The target is a winged helix-turn-helix domain-containing protein from Rhodococcus.

Target sequence: MSGLQASGQRTPLWEAYLMADPNKTPNLPSHHHMAWPTLVVMKRLDRPVTNKEANQLVAAELGLSPDQVALRRGNTSRTVLDYRLAWSRTLLRGIGAIENVGPALWVITERGRLVTEEDVAAVSATMLREFVERQAHRRQG

Starting minibinder sequence: SYREELEELMSKIKNATTSKELLKYIRKFDKLSDKVLDTEDQDLKGFGSDLPGVISVQFEKFFGPQ

Structure prediction before any mutation:
């Protein structure tokens, strides 16, 4: 029943704009904000996990309602939750915290065991700023 | 290939000159990203994950306060 926590967990403006019906705007954290809960789950299990198991456990970790879990993305079978969690895992892989060890199968790395919540928050903000700066440098003209 | 499509979208989004143009490419990314996420190509997904940030910057440029 509850909405998203904390001011930093809102849907990015461009994603909200793509939702044709504001009443169907996802009440879910962004993929940046779900990266830490994903790592928490993987630290706790300390074993390989599939996409499906990871998604289920993160939903439980965040206390998401059945309506939040079931919210769909357009005409695809992928829910908004599953879509965002796929990007969360991609983010964690990008910072070396998890690795893909088989089809849809992930494991925490030695580096990932040392990553803290503050590290994830700081890295996500820094990575976005650096990425934007890199793209600006690569612009023509 | 998906990599070529993502690279083209990155360029188009960065170089968009109107809000209508930008929104067209954002919608294309939204659809392409589902297909990219269905692959097991983790480097491709890594590149694809760079687009949301660029999109946010460009969206604020055209739709945010001055």
């Amino acid at each position: 029943m509850s909405g998203l926590q904390a001011s930093g967990q809102r849907t990015p403006l461009w994603e909200a704009y793509l939702m044709a019906d504001p009443n169907k705007t996802p009440n879910l954290p962004s993929h940046h904000h779900m990266a830490w809960p994903t790592l928490v789950v993987m630290k706790r299990l300390d074993r390989p996990v599939t996409n499906k198991e990871a998604n289920q456990l993160v939903a439980a970790e965040l206390g998401l309602s059945p309506d939040q879990v079931a919210l769909r993305r357009g005409n695809t079978s992928r829910t908004v939750l599953d879509y965002r969690l796929a990007w969360s895992r991609t983010l964690l892989r990008g910072i070396g915290a998890i690795e893909n060890v088989g089809p849809a199968l992930w494991v925490i790395t030695e580096r990932g065991r040392l990553v803290t919540e503050e590290d994830v928050a700081a890295v996500s903000a820094t990575m976005l700023r650096e990425f934007v700066e890199r793209q600006a440098h690569r612009r023509q003209g | 290939s998906y990599r070529e499509e993502l690279e083209e979208l990155m360029s188009k989004i960065k170089n968009a000159t109107t809000s209508k143009e930008l929104l067209k490419y954002i919608r294309k990314f939204d659809k392409l990203s589902d297909k990219v996420l269905d692959t097991e190509d983790q480097d491709l997904k890594g590149f694809g994950s760079d687009l949301p940030g660029v999109i946010s910057v460009q969206f604020e440029k055209f739709f945010g306060p001055q």

All structures and changes in binding described here are computed predictions, and none has been checked by experiment.

The first variant carries E60Q in the binder's helix 3, where the glutamate only grazes target L13. The predicted effect is strongly negative, and the starting sequence remains the best design so far. The variant cannot be placed on the target with confidence. Glutamine keeps the shape and removes the charge, but so faint a contact does not explain why that matters.

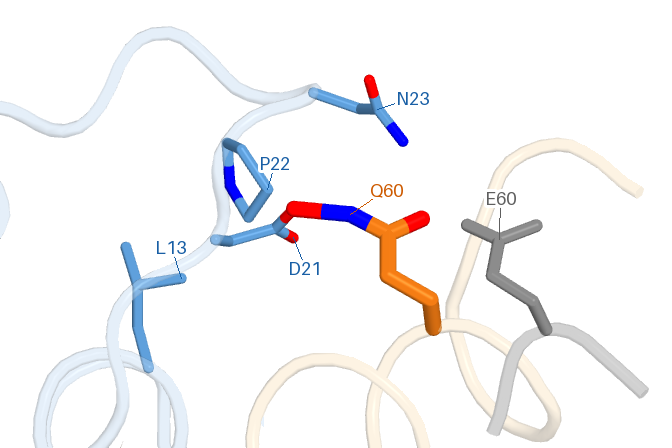
E60Q near target L13, D21, P22 and N23, with the old side chain in gray, the new one in orange and target residues in blue. Each close-up shows one of several predicted models, with close polar atoms joined by dashes; the discussion ignores those that don't recur across predictions.

F59L replaces a helix 3 phenylalanine that rests against target L13, W14 and Y17. This variant underperforms badly in silico and has no reliable binding mode. Leucine is still hydrophobic, so the patch probably needs the reach and flat face of an aromatic ring.

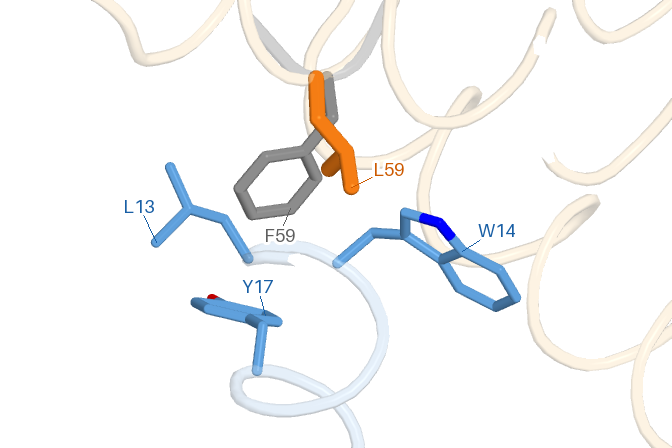
F59L overlaid on the earlier design's pose, with target L13, W14 and Y17.

S56Y changes a helix 3 serine that hydrogen-bonds to target W14. The result is a large predicted loss, and the binder's position becomes uncertain. Tyrosine carries its hydroxyl much farther from the backbone, so it likely gives up the bond while crowding the tryptophan.

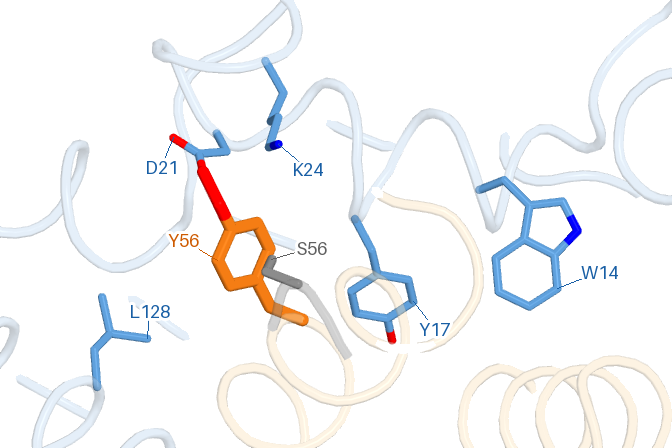
S56Y among target W14, Y17, D21, K24 and L128.

In helix 2, S33D replaces a serine that lies against target Y83 and hydrogen-bonds to it. The swap is predicted to destabilize the complex severely, and no dependable pose emerges. A plausible reason is the cost of burying a charge where a small neutral group fits.

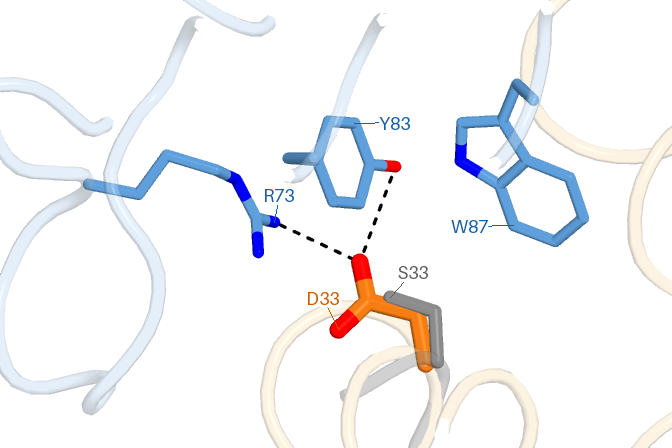
S33D with target R73, Y83 and W87.

L37I alters the helix 2 leucine that nestles among target Y83, A86 and W87. A large predicted loss follows, with no clear docking arrangement. The two side chains are the same size, which suggests that shape matters: isoleucine branches next to the backbone and may fill this space poorly.

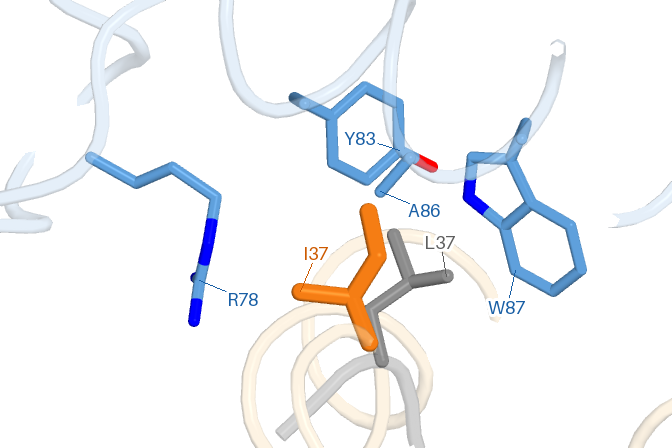
L37I beside target R78, Y83, A86 and W87.

The next variant combines L23V and F29N in helix 2, where L23 touches target Y17 and F29 touches target W14. Together they have a strongly negative predicted effect, leaving the pose unresolved. Both remove nonpolar surface from beside a target ring, so either could be responsible.

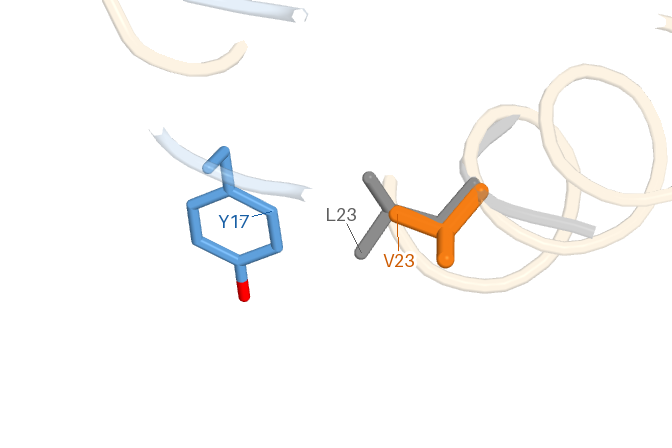
L23V and target Y17, with the variant superimposed on the earlier design's pose.

S33M returns to the serine bonded to target Y83. It underperforms the starting design by a wide margin in silico and cannot be docked reliably. With both a charged and a nonpolar replacement faring poorly, the position seems to need serine's small size, its hydroxyl, or both.

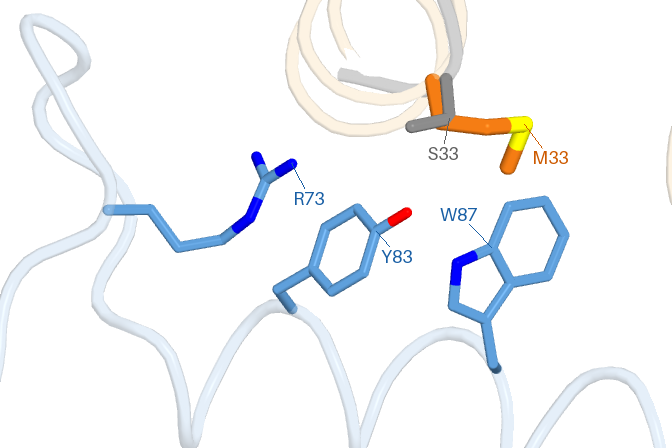
S33M overlaid on the earlier design's pose, near target R73, Y83 and W87.

G48N adds a side chain to a helix 3 glycine that lightly brushes target W87. The predicted loss is large. The binder shifts, leaving N48 in marginal contact with target M127. Binder R27 gains contact with target Y17, and binder F29 with target W87, but L37 leaves target Y83, and E40 and Q42 lose their hydrogen bonds to target A104 and R93. Glycine may allow a close approach that asparagine obstructs.

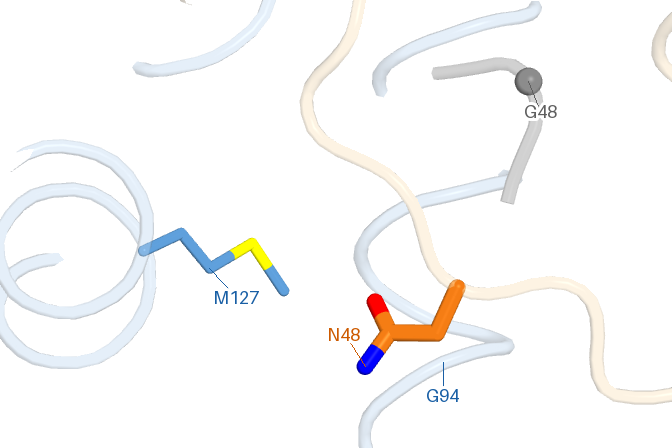
G48N with target G94 and M127, the old binder laid onto the new pose.

M10A shortens a helix 1 methionine that has no lasting contact with the target. The predicted effect is negative. Alanine makes no steady contact either, while binder V54, V57 and K61 lose touch with target F131, V132 and R139, respectively. The cause may be indirect, perhaps looser packing between the binder's helices, but the contacts do not settle it.

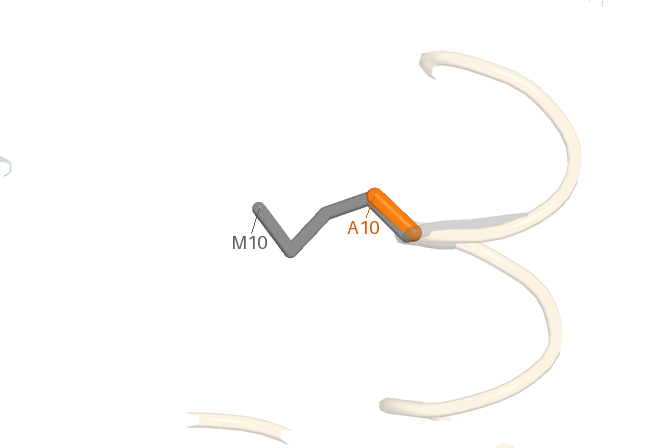
M10A, with the old binder laid onto the new pose and no target residue near enough to draw.

D34G and D50E come as a pair. In helix 2, D34 forms salt bridges with target R73 and R78 and a backbone hydrogen bond to the latter, while D50 in helix 3 has no regular partner. The pair is predicted to destabilize the complex greatly, and it yields no trustworthy pose. Glycine removes the bridging side chain and may loosen the helix, though the effects of the two swaps cannot be separated here.

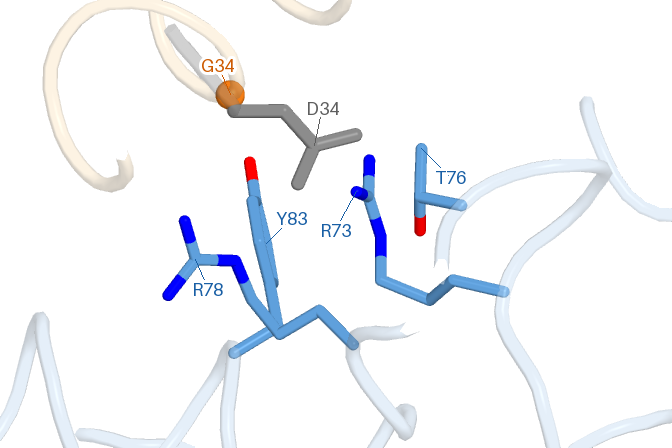
D34G superimposed on the earlier design's pose, with target R73, T76, R78 and Y83.

D50I makes that same unpartnered helix 3 aspartate hydrophobic. This brings a predicted gain, and the variant becomes the best design so far, so later swaps are made on top of D50I. The isoleucine lies against target R129, probably using the nonpolar stretch of the arginine side chain. Binder K14 now sits near that arginine too, placing like charges together. The V54, V57 and K61 contacts vanish just as with M10A, so their loss alone is unlikely to explain that earlier result.

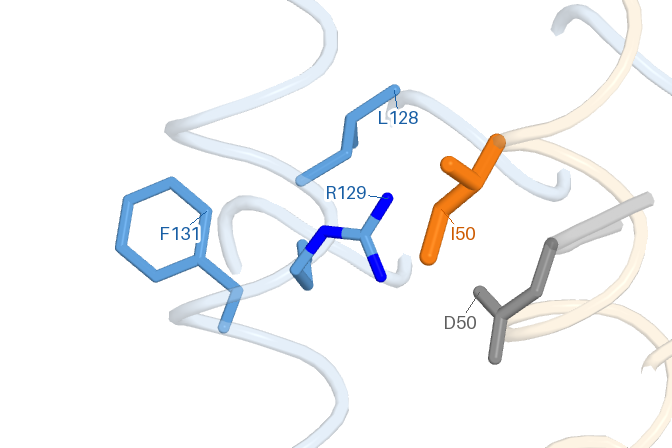
D50I next to target L128, R129 and F131.

S33M is now paired with K45Y, changing both the serine bonded to target Y83 and a helix 3 lysine that skims target W87 and T90. Against the best design so far, the predicted effect is strongly negative. No convincing complex forms in the model. S33M already did comparable harm alone, so this says little about the tyrosine.

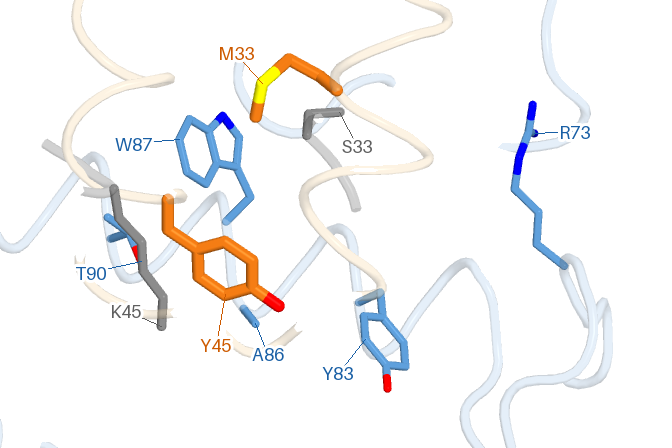
K45Y and S33M with target R73, Y83, A86, W87 and T90.

D34G on its own removes the aspartate that bridges target R73 and R78 and, in this background, also touches target T76. The variant underperforms in silico. Glycine retains only a glancing contact with target R78, and the likely cost is losing the side chain's interactions with nothing to replace them, perhaps along with some helix rigidity.

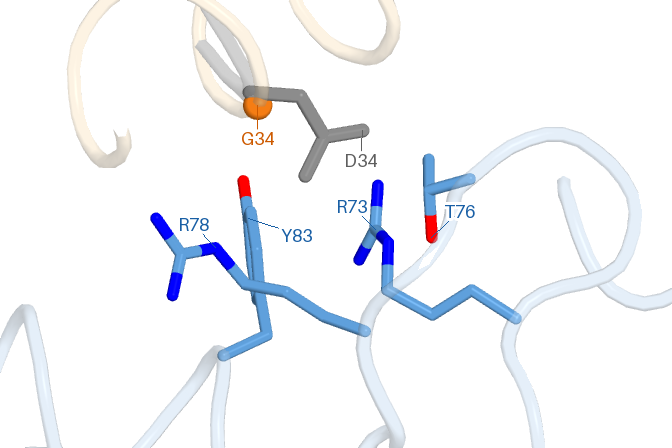
D34G among target R73, T76, R78 and Y83.

D34P puts proline in place of the same arginine-bridging aspartate. Here the predicted loss is large, and the binder has no well-defined placement. Proline lacks the backbone amide hydrogen that a helix relies on, so it probably distorts the stretch carrying binder S33 and L37.

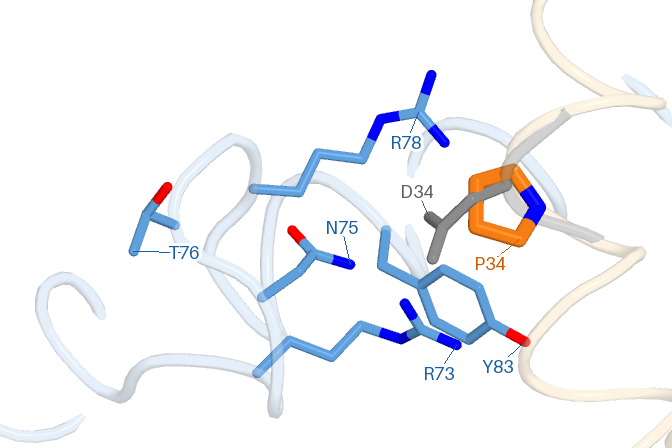
D34P near target R73, N75, T76, R78 and Y83.

D34V trades that aspartate and its salt bridges for a small branched hydrocarbon. Predicted binding is essentially unchanged, and D34 is kept. Valine settles against target T76, R78 and Y83, while binder R3 comes near the like-charged target R139. Nonpolar packing can apparently stand in for the charge pairs here, a compensation that glycine cannot offer.

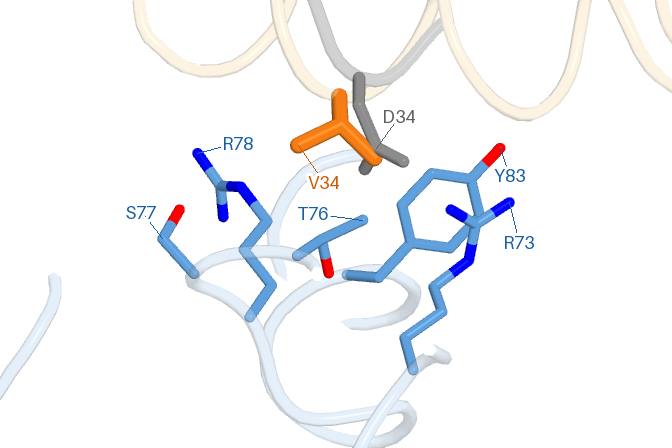
D34V with target R73, T76, S77, R78 and Y83.

D43W and F63V both fall in helix 3, where D43 forms a salt bridge with target R93 and F63 leans on target Y17. The combination is predicted to destabilize the complex. W43 reaches target V132 and A136, whereas V63 scarcely meets target L13 and Y17. Binder R27, S33 and I50 pick up packing, but F29 loses target W14 and Q42 loses target W106. The added contacts seem not to repay the lost salt bridge and aromatic packing, though neither swap can be singled out.

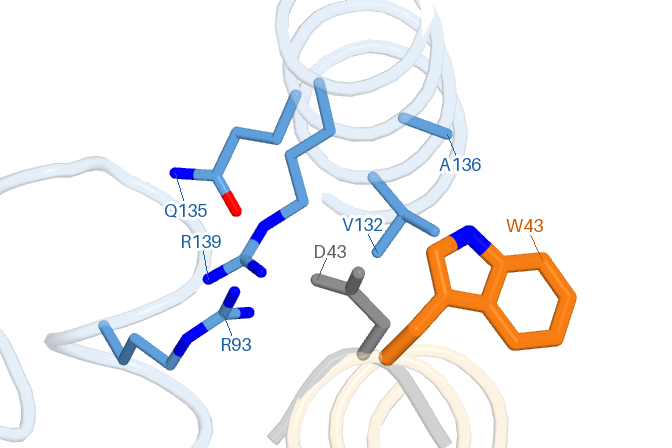
D43W beside target R93, V132, Q135, A136 and R139.

L37R and S56R replace the leucine seated among target Y83, A86 and W87 and the serine bonded to target W14. In silico the variant underperforms heavily, and its binding mode is undetermined. Each swap puts a long, charged side chain into what looks like a snug aromatic site, and either might be enough to disrupt it.

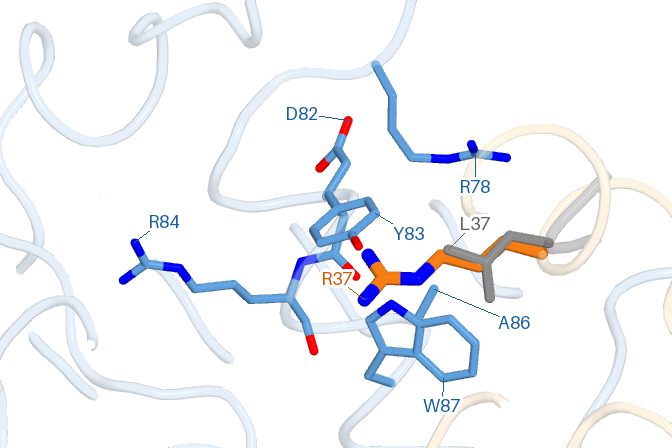
L37R overlaid on the earlier design's pose, with target residues including R78, Y83, A86 and W87.

K14E and P52R change the helix 1 lysine near target R129 and a helix 3 proline that contacts target W14. The variant outperforms the best design so far in silico, and both swaps are carried forward alongside D50I. E14 forms a salt bridge with target R129, turning a likely repulsion into an attraction. R52 keeps the contact with target W14 and adds packing against W87, a salt bridge to E15 and a hydrogen bond to H31, all on the target. Binder I50 also reaches target L128. Removing a proline may steady the helix as well, but the gain cannot be divided between the swaps.

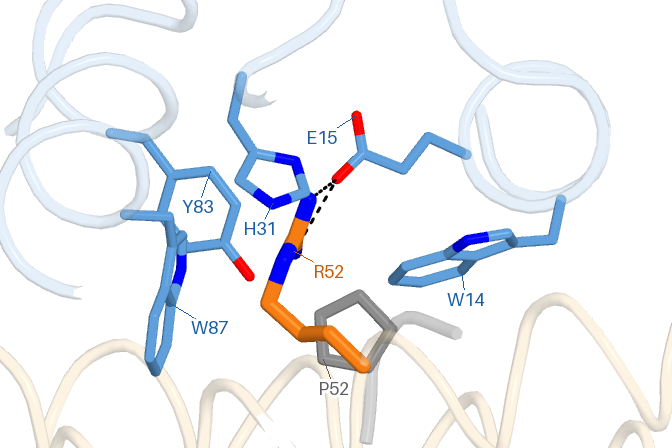
P52R among target W14, E15, H31, Y83 and W87.

K45F places an aromatic ring at the helix 3 lysine that lightly touches target W87 and T90. The predicted effect is strongly negative, so the lysine stays. F45 presses against target T90 and binder R52 gains a hydrogen bond to target Y83. However, binder E40 lets go of target P103 and A104, and Q42 loses its hydrogen bond to target N100. The rigid ring may pry the neighboring binder loop away from the target.

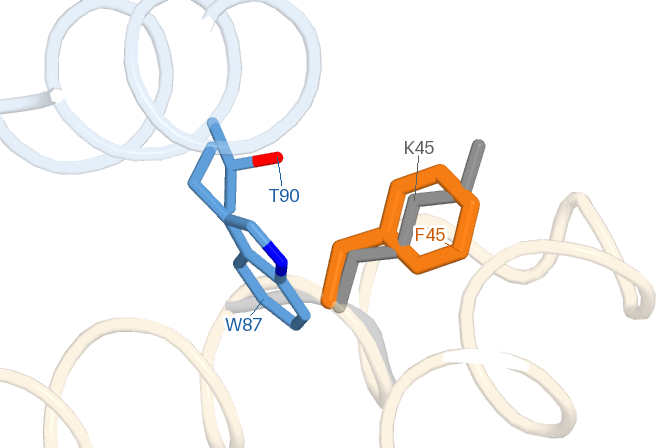
K45F with target W87 and T90.

The best design overall carries K14E, D50I and P52R. It has a confidently modelled interface and shows a large predicted gain over the start.

Final sequence: SYREELEELMSKIENATTSKELLKYIRKFDKLSDKVLDTEDQDLKGFGSILRGVISVQFEKFFGPQ

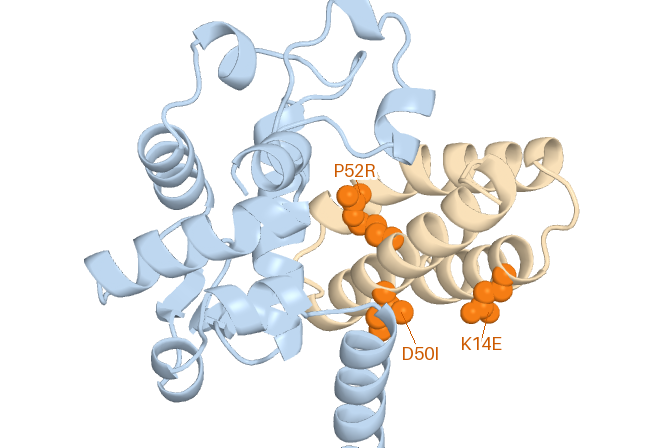
The whole final complex, with the target in pale blue, the binder in pale orange and the side chains changed by K14E, D50I and P52R as orange spheres.

The predictions favor a binder that covers the target's aromatic surface with closely fitting hydrophobic side chains. Binder L23, I26, F29, I55 and F59 cover the patch formed by target L13, W14, Y17 and L18, while binder L37 sits among target Y83, A86 and W87. Shape appears to count, since phenylalanine is preferred to leucine at 59 and leucine to isoleucine at 37. Serines suit binder positions 33 and 56, where they hydrogen-bond to target Y83 and W14.

Around this core, the favored design meets the target's arginines with acidic residues: binder D30, D34 and D38 face target R73 and R78, D43 faces target R93 and R139, and E14 faces target R129. Nonpolar packing against an arginine can also serve. Valine matches aspartate at 34, and isoleucine is preferred to aspartate at 50, beside target L128, R129 and V132. An arginine at 52, favored together with E14, joins aromatic packing to polar bonds with target E15 and H31. Binder E40 and Q42 hold the edge of the site around target R93, N100 and A104.

The predictions disfavor bulk or charge at the two serines, glycine or proline at 34, and new contacts that come at the expense of those made by E40 and Q42. They also advise care with residues that seem idle, because single swaps at binder M10, K45, G48 and E60 all bring predicted losses despite little or no original contact with the target.